Client: The target is a helix-hairpin-helix domain-containing protein from Mammaliicoccus sciuri: MPSVNTNQSTNDKVEVNINTGDKSEIEKLPGIGPSKADAILHYRETNGEFKTVDDLKKVKGFGDKTVESLKDFIVLN

The starting antibody Fv, with heavy (HC) and light (LC) chains each numbered sequentially, is: VH: QVQLQQPGAELVKPGASVKMSCKASGYTFTDDYITWVKQRPGQGLEWIGDIAPKYGVTNYNEKFKSKATLTVDTSSSTAYMQLRSLTSEDSAVYYCARMSIDDEYEVQYIDYWGQGTSVTVSS VL: DIVLTQSPVSLAVSLGQRATISCRASESLDDSGYSLLYWYQQKPGQAPKLLIYRASNLQSGIPARFSGSGSRTDFTLTIHPVEADDVATYYCQQTYSFPITFGGGTKLEIK

A model of the two together, with the target as the first chain:
Amino acid sequence: MPSVNTNQSTNDKVEVNINTGDKSEIEKLPGIGPSKADAILHYRETNGEFKTVDDLKKVKGFGDKTVESLKDFIVLN
Amino acid sequence: QVQLQQPGAELVKPGASVKMSCKASGYTFTDDYITWVKQRPGQGLEWIGDIAPKYGVTNYNEKFKSKATLTVDTSSSTAYMQLRSLTSEDSAVYYCARMSIDDEYEVQYIDYWGQGTSVTVSS
Amino acid sequence: DIVLTQSPVSLAVSLGQRATISCRASESLDDSGYSLLYWYQQKPGQAPKLLIYRASNLQSGIPARFSGSGSRTDFTLTIHPVEADDVATYYCQQTYSFPITFGGGTKLEIK
């Protein structure tokens, strides 16, 4: 049976807490490999918790494009 | 056309501090990190740290965290590094360099270097 | 800290021949299909200059006789043909993790 609307897969339901997640949890974010995950952990260790998703723009290697692509996958608590 | 202008030399006494400048031109200063690298005579390159001029956020090599302070003045497109409590171990050439961003992967890499500031610590 | 080990420490190569410089990382530098390894040339009395970014990409304005290859932990800078202007020290550098580190350098001479 052809599906009426299979475009709306909820694969974008991945929810990662960047304030509590370890490296492997952060790597579940789309486009985030080990080096970028390490950058998030480094920032968190030295600057404290992220208060908004836009705070990711302060992490080395996270520009406007990367942060915009991730906003639907991130929780802060 | 990208230029990072550094003073050529600084002669300082042990125990003093020195603040050196890195004046950027030929690009939008707030778009890219400025990084600082130490090179002692006959030795390799050591990363000191970097700063994002847009946010003032710094990343330090732990080895230099108590030695160096990185700042920027965005109105003059100038980055600064202050070294404190100078000893003979601090005699080196200090480079500032721009970390450009790769649009495809948003990874940063050093693409332009200043000429370096030669710091000599002598009594 | 990621240690980058360059070999040889120095080499002498005849004009027109091939120079091969190795950089080995203490852990993989690969992230999402690319390697965070860079090559720099430093001529005596000058600042370093970027040659190769992300292991194998030639920087704009650098002659095509420079090339980079490798992945994970093993990387190579190749210069072919070697010219007199290539007398310099060559450094590899990683941006995979903090702190950023450099290799110890490889000095190229003409014999």
């Amino acid at each position: 049976m052809p599906s009426v609307n299979t475009n709306q897969s909820t694969n974008d339901k991945v929810e990662v807490n960047i304030n509590t997640g370890d490296k492997s949890e952060i790597e579940k974010l789309p486009g985030i490999g080990p080096s970028k995950a390490d950058a998030i952990l480094h920032y968190r260790e030295t600057n404290g918790e992220f208060k908004t998703v836009d705070d990711l723009k302060k992490v080395k290697g996270f520009g406007d494009k990367t942060v915009e692509s991730l906003k639907d996958f991130i929780v802060l608590n | 056309q990208v230029q990072l202008q550094q003073p050529g030399a600084e002669l300082v006494k042990p125990g003093a501090s020195v603040k050196m400048s890195c004046k950027a031109s030929g690009y939008t200063f707030t778009d890219d990190y400025i990084t600082w690298v130490k090179q002692r005579p006959g030795q390799g390159l050591e990363w000191i740290g970097d700063i994002a001029p847009k946010y003032g956020v710094t990343n330090y090599n732990e080895k230099f965290k108590s030695k160096a302070t990185l700042t920027v003045d965005t109105s003059s497109s100038t980055a600064y590094m202050q070294l404190r409590s100078l000893t003979s171990e601090d005699s080196a050439v200090y480079y500032c360099a721009r970390m450009s961003i790769d649009d495809e992967y948003e990874v940063q890499y050093i693409d332009y270097w200043g000429q370096g500031t030669s710091v000599t610590v002598s009594s | 800290d990621i240690v980058l080990t360059q070999s040889p420490v120095s080499l002498a190569v005849s004009l027109g021949q091939r120079a091969t410089i190795s950089c080995r990382a203490s852990e993989s530098l690969d992230d999402s299909g690319y390697s965070l390894l860079y090559w720099y040339q430093q001529k005596p009395g000058q600042a370093p200059k970027l040659l190769i970014y992300r292991a194998s990409n030639l920087q704009s304005g650098i002659p095509a006789r420079f090339s980079g290859s490798g992945s994970r932990t093993d990387f190579t800078l190749t210069i072919h043909p070697v010219e007199a202007d290539d007398v310099a020290t060559y450094y590899c550098q990683q941006t995979y993790s903090f702190p950023i580190t450099f290799g110890g350098g490889t000095k190229l001479e003409i014999k």

Consultant: Every structure and every effect on binding here is a computational prediction, not a measurement.

Client: Does HC V57A + LC S32G + LC L36I + LC Y96V hold the target more firmly than the starting baseline?

Consultant: No, far less firmly, by prediction. In the baseline, LC Ser32 and Tyr96 hydrogen-bond to target Gly33 and Ser35 respectively, while HC Val57 and LC Leu36 only graze the target. The mutant cannot be placed reliably, so no single substitution takes the blame.

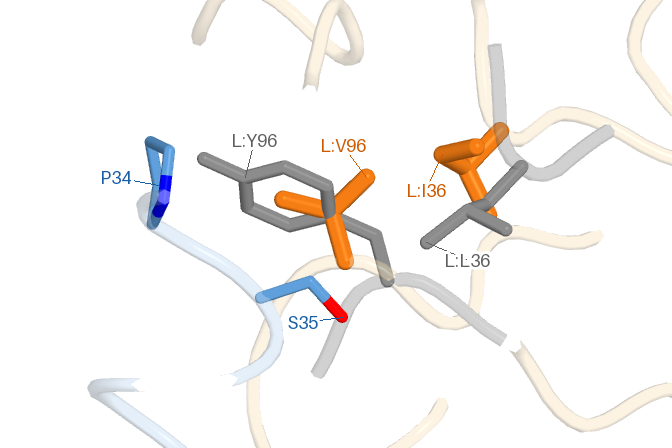
LC Y96V + LC L36I near target Pro34 and Ser35, with old side chains gray, new ones orange and target residues blue. Here and below, any dashes link polar atoms that lie close in one sampled model; the text counts only contacts that most of the models share.

Client: Would LC D31V be worth keeping?

Consultant: No, predicted binding declines sharply. LC Asp31 rests against target Gly33 and Ser35 and hydrogen-bonds to the latter's backbone. Valine cannot make that bond and loses steady contact. Other bonds to target Ser35 and His42 also go, despite gains elsewhere, suggesting that the aspartate anchors the pose.

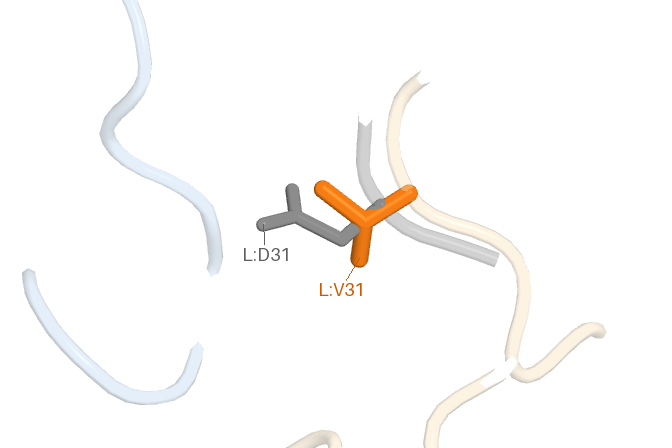
LC D31V, with the old binder laid onto the new pose and no target residue close enough to draw.

Client: Is binding worse or better with HC D50E + LC S32R?

Consultant: Far worse, as modelled. HC Asp50 forms a salt bridge with target Lys60, and LC Ser32 bonds to the backbone of target Gly33. Longer side chains may fit poorly, but the mutant has no dependable pose to show it.

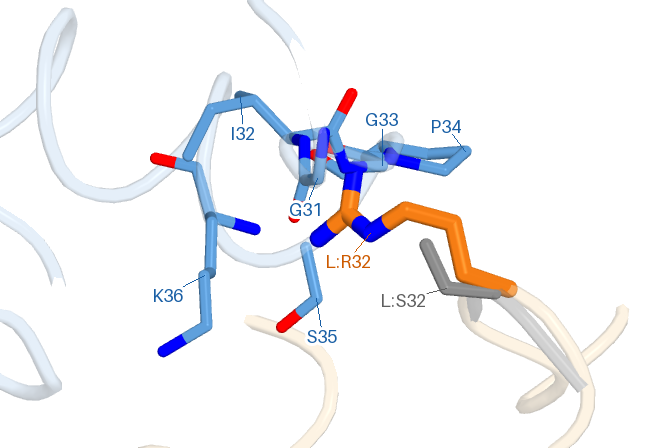
LC S32R laid onto the baseline pose, beside target Gly31 through Lys36.

Client: Does LC Y96F give a firmer hold?

Consultant: Yes, the predicted hold is firmer, and this becomes the baseline. The residue's backbone still bonds to target Ser35, and its close contacts now extend to target Pro34. Without the hydroxyl, the ring probably suits proline's nonpolar surface better.

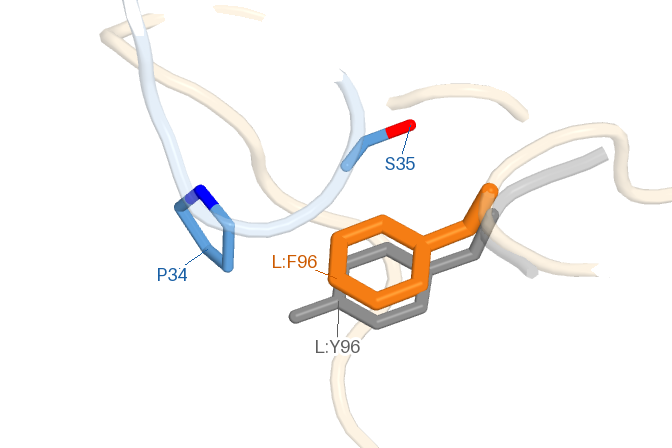
LC Y96F beside target Pro34 and Ser35.

Client: Would you keep HC D50G + HC Y105H + HC E106A + LC Y34Q?

Consultant: No, computed binding falls steeply, leaving no trustworthy pose. The mutant removes the HC Asp50 salt bridge and the HC Glu106 hydrogen bonds to the backbone of target Gly63 through Thr66. Losing those acids is a plausible cause, though HC Tyr105 and LC Tyr34, both near target Lys36, change too.

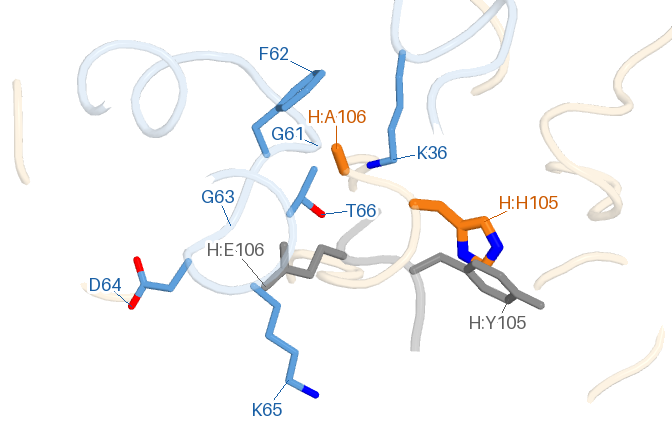
HC E106A + HC Y105H laid onto the baseline pose, with target Lys36 and Gly61 through Thr66.

Client: Is LC D31W + LC Y34E + LC L36Y + LC F98L better or worse?

Consultant: Much worse in the prediction, with the pose unresolved. LC Tyr34 and Leu36 are peripheral, but Asp31 bonds to the target backbone and Phe98 lies against target His42 and Lys60. Replacing those two may matter most.

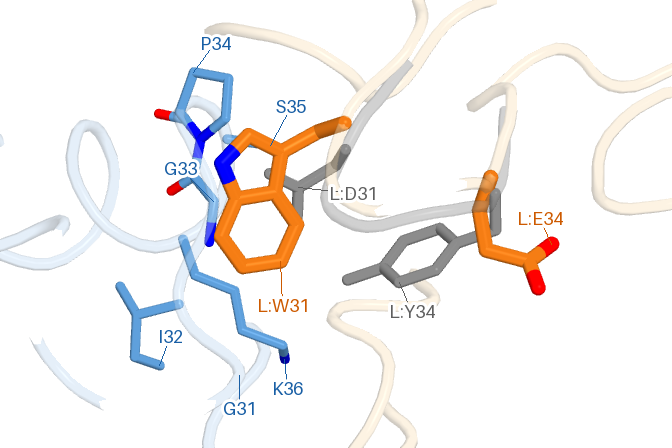
LC D31W + LC Y34E laid onto the baseline pose, beside target Gly31 through Lys36.

Client: Is the target held more tightly with HC D50N + LC F96L?

Consultant: No, the expected hold is far looser. Asparagine removes the charge facing target Lys60, and leucine removes the ring against target Pro34 and Ser35. Either could be responsible, and no reliable pose emerges.

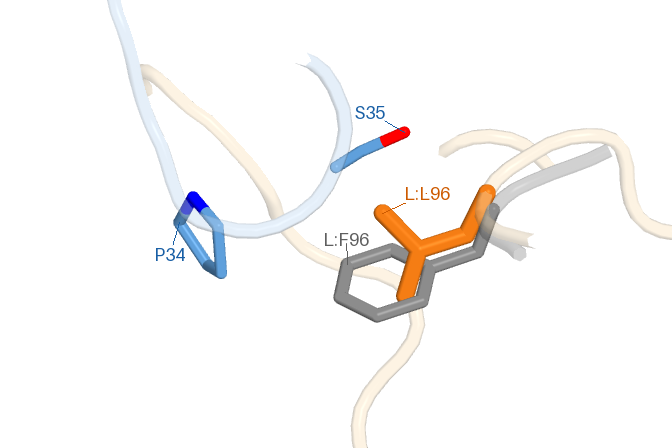
LC F96L laid onto the baseline pose, near target Pro34 and Ser35.

Client: Is HC V57T + HC N59G + LC D30V + LC D31R worth adopting?

Consultant: No, predicted binding drops heavily and the placement is uncertain. In the baseline, HC Val57 meets target Tyr43 and Lys58, HC Asn59 bonds to target His42, and LC Asp30 skims target Pro34. Arginine also reverses the charge of LC Asp31, which probably suits that backbone site poorly, though its effect is not isolated.

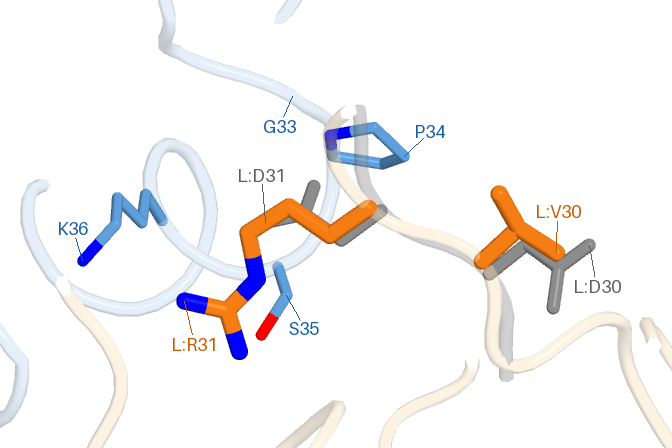
LC D31R + LC D30V laid onto the baseline pose, beside target Gly33 through Lys36.

Client: Does HC Y55F make binding worse or better?

Consultant: Neither; predicted binding is about unchanged, so the baseline keeps tyrosine. Both rings lie against target Lys57 and Lys58, suggesting that the hydroxyl adds little.

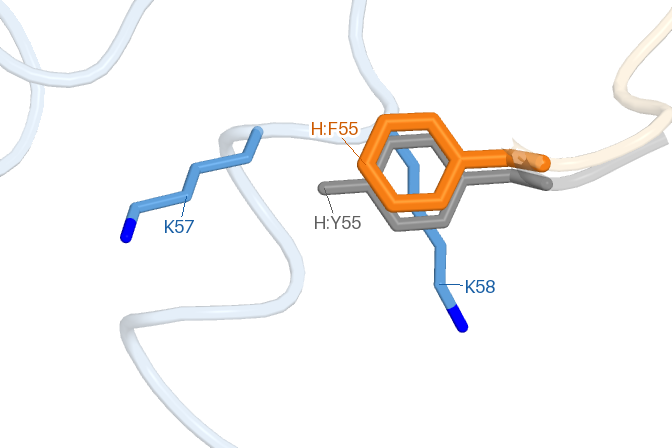
HC Y55F beside target Lys57 and Lys58.

Client: Does HC Y55G + LC S32D tighten the grip?

Consultant: No, the modelled grip is far weaker. Glycine removes that ring altogether, while aspartate puts a charge where LC Ser32 bonds to target Gly33. Without a credible pose, the cause stays open.

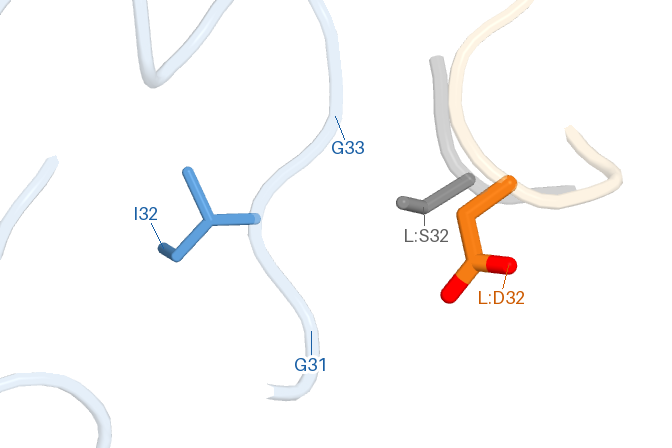
LC S32D laid onto the baseline pose, near target Gly31, Ile32 and Gly33.

Client: Would HC V107I + LC S32I be worth carrying forward?

Consultant: Yes, predicted binding improves, and both enter the baseline. LC Ile32 trades serine's hydrogen bond for close contact along target Gly31, Ile32 and Gly33, while LC Asp31 gains a bond to the backbone of target Lys36. HC residue 107 remains marginal, near that same lysine. The added nonpolar contact may explain the gain, but neither substitution appears alone.

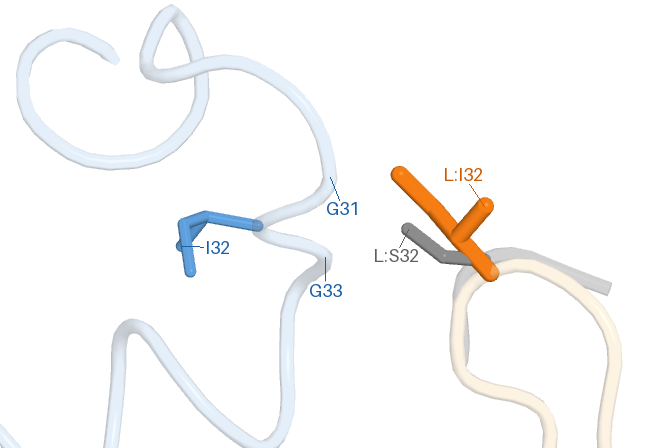
LC S32I beside target Gly31, Ile32 and Gly33.

Client: Is binding better or worse with HC M99D + HC I101F + LC T95D + LC S97T?

Consultant: Better, as computed, and the baseline takes all four. HC Asp99 forms a salt bridge with target Lys60, which methionine merely rests against. HC Phe101 covers target Gly61 and Gly63, whereas isoleucine has no stable contact; glycines leave the backbone accessible to a flat ring. LC Thr97 turns a faint contact with target Asp38 into a hydrogen bond, and LC Asp95 stays peripheral. Together these apparently outweigh contacts lost at target Lys36, Lys58 and Lys65.

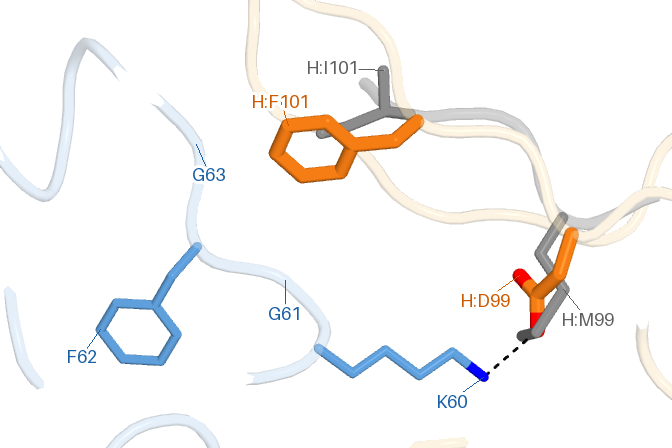
HC I101F + HC M99D with target Lys60 through Gly63.

Client: Does HC D99Q + HC E104D + HC E106Y + LC F98L bind more firmly?

Consultant: No, less firmly, by prediction. At target Lys60, HC Gln99 offers a hydrogen bond in place of the salt bridge, and LC Leu98 loses the contact phenylalanine makes. HC Tyr106 touches target Lys36 and Thr66 but gives up glutamate's bonds to target Asp64 through Thr66. A new salt bridge from HC Asp104 to target Lys65 seemingly cannot compensate.

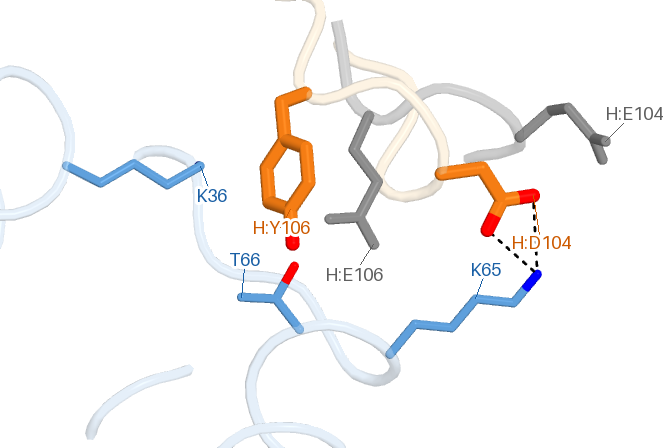
HC E106Y + HC E104D near target Lys36, Lys65 and Thr66, with the old binder laid onto the new pose.

Client: Should HC V57Y be kept?

Consultant: No, modelled binding declines. Tyrosine adds a hydrogen bond to target Tyr43, which valine only touches, and reaches target Lys58. However, HC Tyr33 loses its bond to the backbone of target Lys60, HC Asp50 fits less closely against that lysine, and HC Tyr55 leaves target Lys57. The larger ring may displace its neighbours.

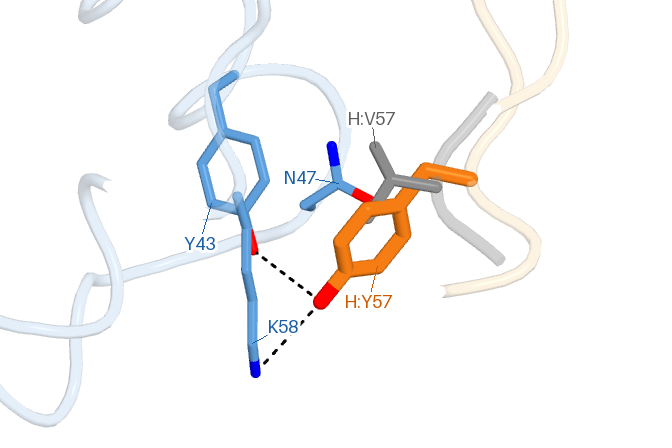
HC V57Y beside target Tyr43, Asn47 and Lys58.

Client: Is HC D50Y + HC F101G worse or better for binding?

Consultant: Far worse, the prediction says. HC Tyr50 still touches target Lys60 but cannot pair with its charge, and HC Gly101 leaves target Gly61 and Gly63 uncovered. LC Asp95 picks up a salt bridge to the lysine, apparently too little to offset these and other losses.

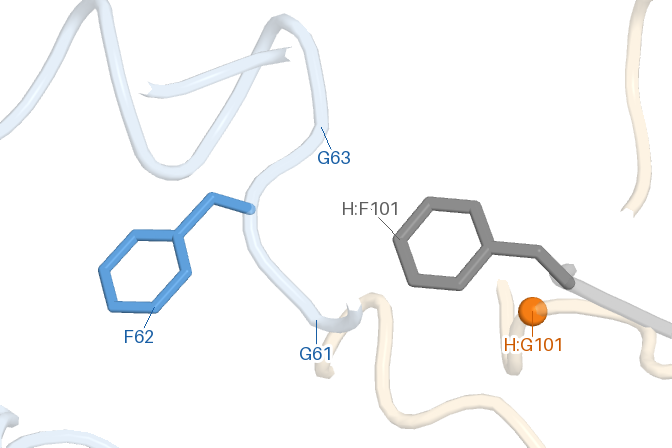
HC F101G near target Gly61, Phe62 and Gly63.

Client: Does LC D31E + LC I32V leave the target bound more firmly?

Consultant: No, about as firmly in the prediction, so the baseline stands. LC Glu31 keeps the bonds to the backbone of target Ser35 and Lys36 and adds one to Gly33, while the smaller LC Val32 only brushes the target loop. A gain and a loss may cancel, or both may be minor.

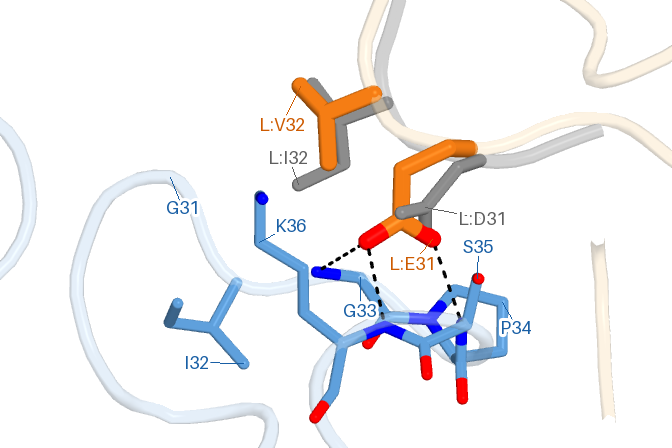
LC D31E + LC I32V beside target Gly31 through Lys36.

Client: Which design comes out best overall?

Consultant: The one carrying HC M99D + HC I101F + HC V107I + LC S32I + LC T95D + LC Y96F + LC S97T. It has a confidently modelled interface and is predicted to bind far better than the start: VH: QVQLQQPGAELVKPGASVKMSCKASGYTFTDDYITWVKQRPGQGLEWIGDIAPKYGVTNYNEKFKSKATLTVDTSSSTAYMQLRSLTSEDSAVYYCARDSFDDEYEIQYIDYWGQGTSVTVSS VL: DIVLTQSPVSLAVSLGQRATISCRASESLDDIGYSLLYWYQQKPGQAPKLLIYRASNLQSGIPARFSGSGSRTDFTLTIHPVEADDVATYYCQQDFTFPITFGGGTKLEIK

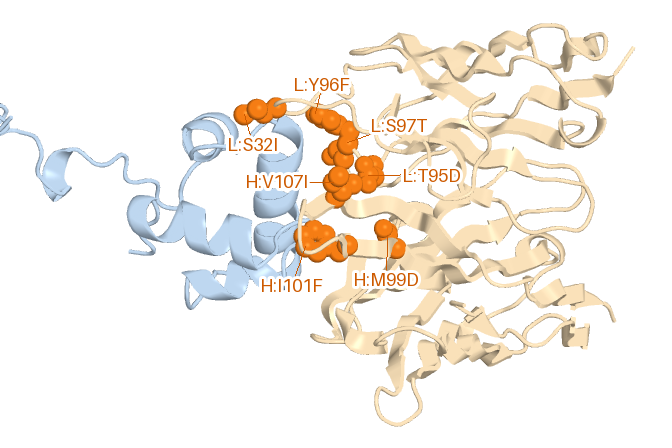
The whole final complex, with the target pale blue, the binder pale orange and side chains that differ from the start as orange spheres.

Client: What does this target want from a binder?

Consultant: The predictions favor acids at three sites. HC Asp50 and Asp99 pair with target Lys60, aspartate or glutamate at LC 31 bonds to the backbone of target Ser35 and Lys36, and HC Glu106 bonds to that of target Asp64 through Thr66. Both backbone sites lie at helix starts, where exposed amide groups typically welcome a carboxylate.

Around these, they favor nonpolar contact: LC Phe96 on target Pro34, LC Ile32 along target Gly31 through Gly33, HC Phe101 over target Gly61 and Gly63, LC Phe98 against target His42 and Lys60, and a ring at HC 55 beside target Lys57 and Lys58. HC Asn59 and LC Thr97 supply hydrogen bonds to target His42 and Asp38 respectively.

They disfavor valine at LC 31 and a bulky tyrosine at HC 57. Removing the HC acids or trimming the rings also looks costly, though that inference rests on mutants with several substitutions.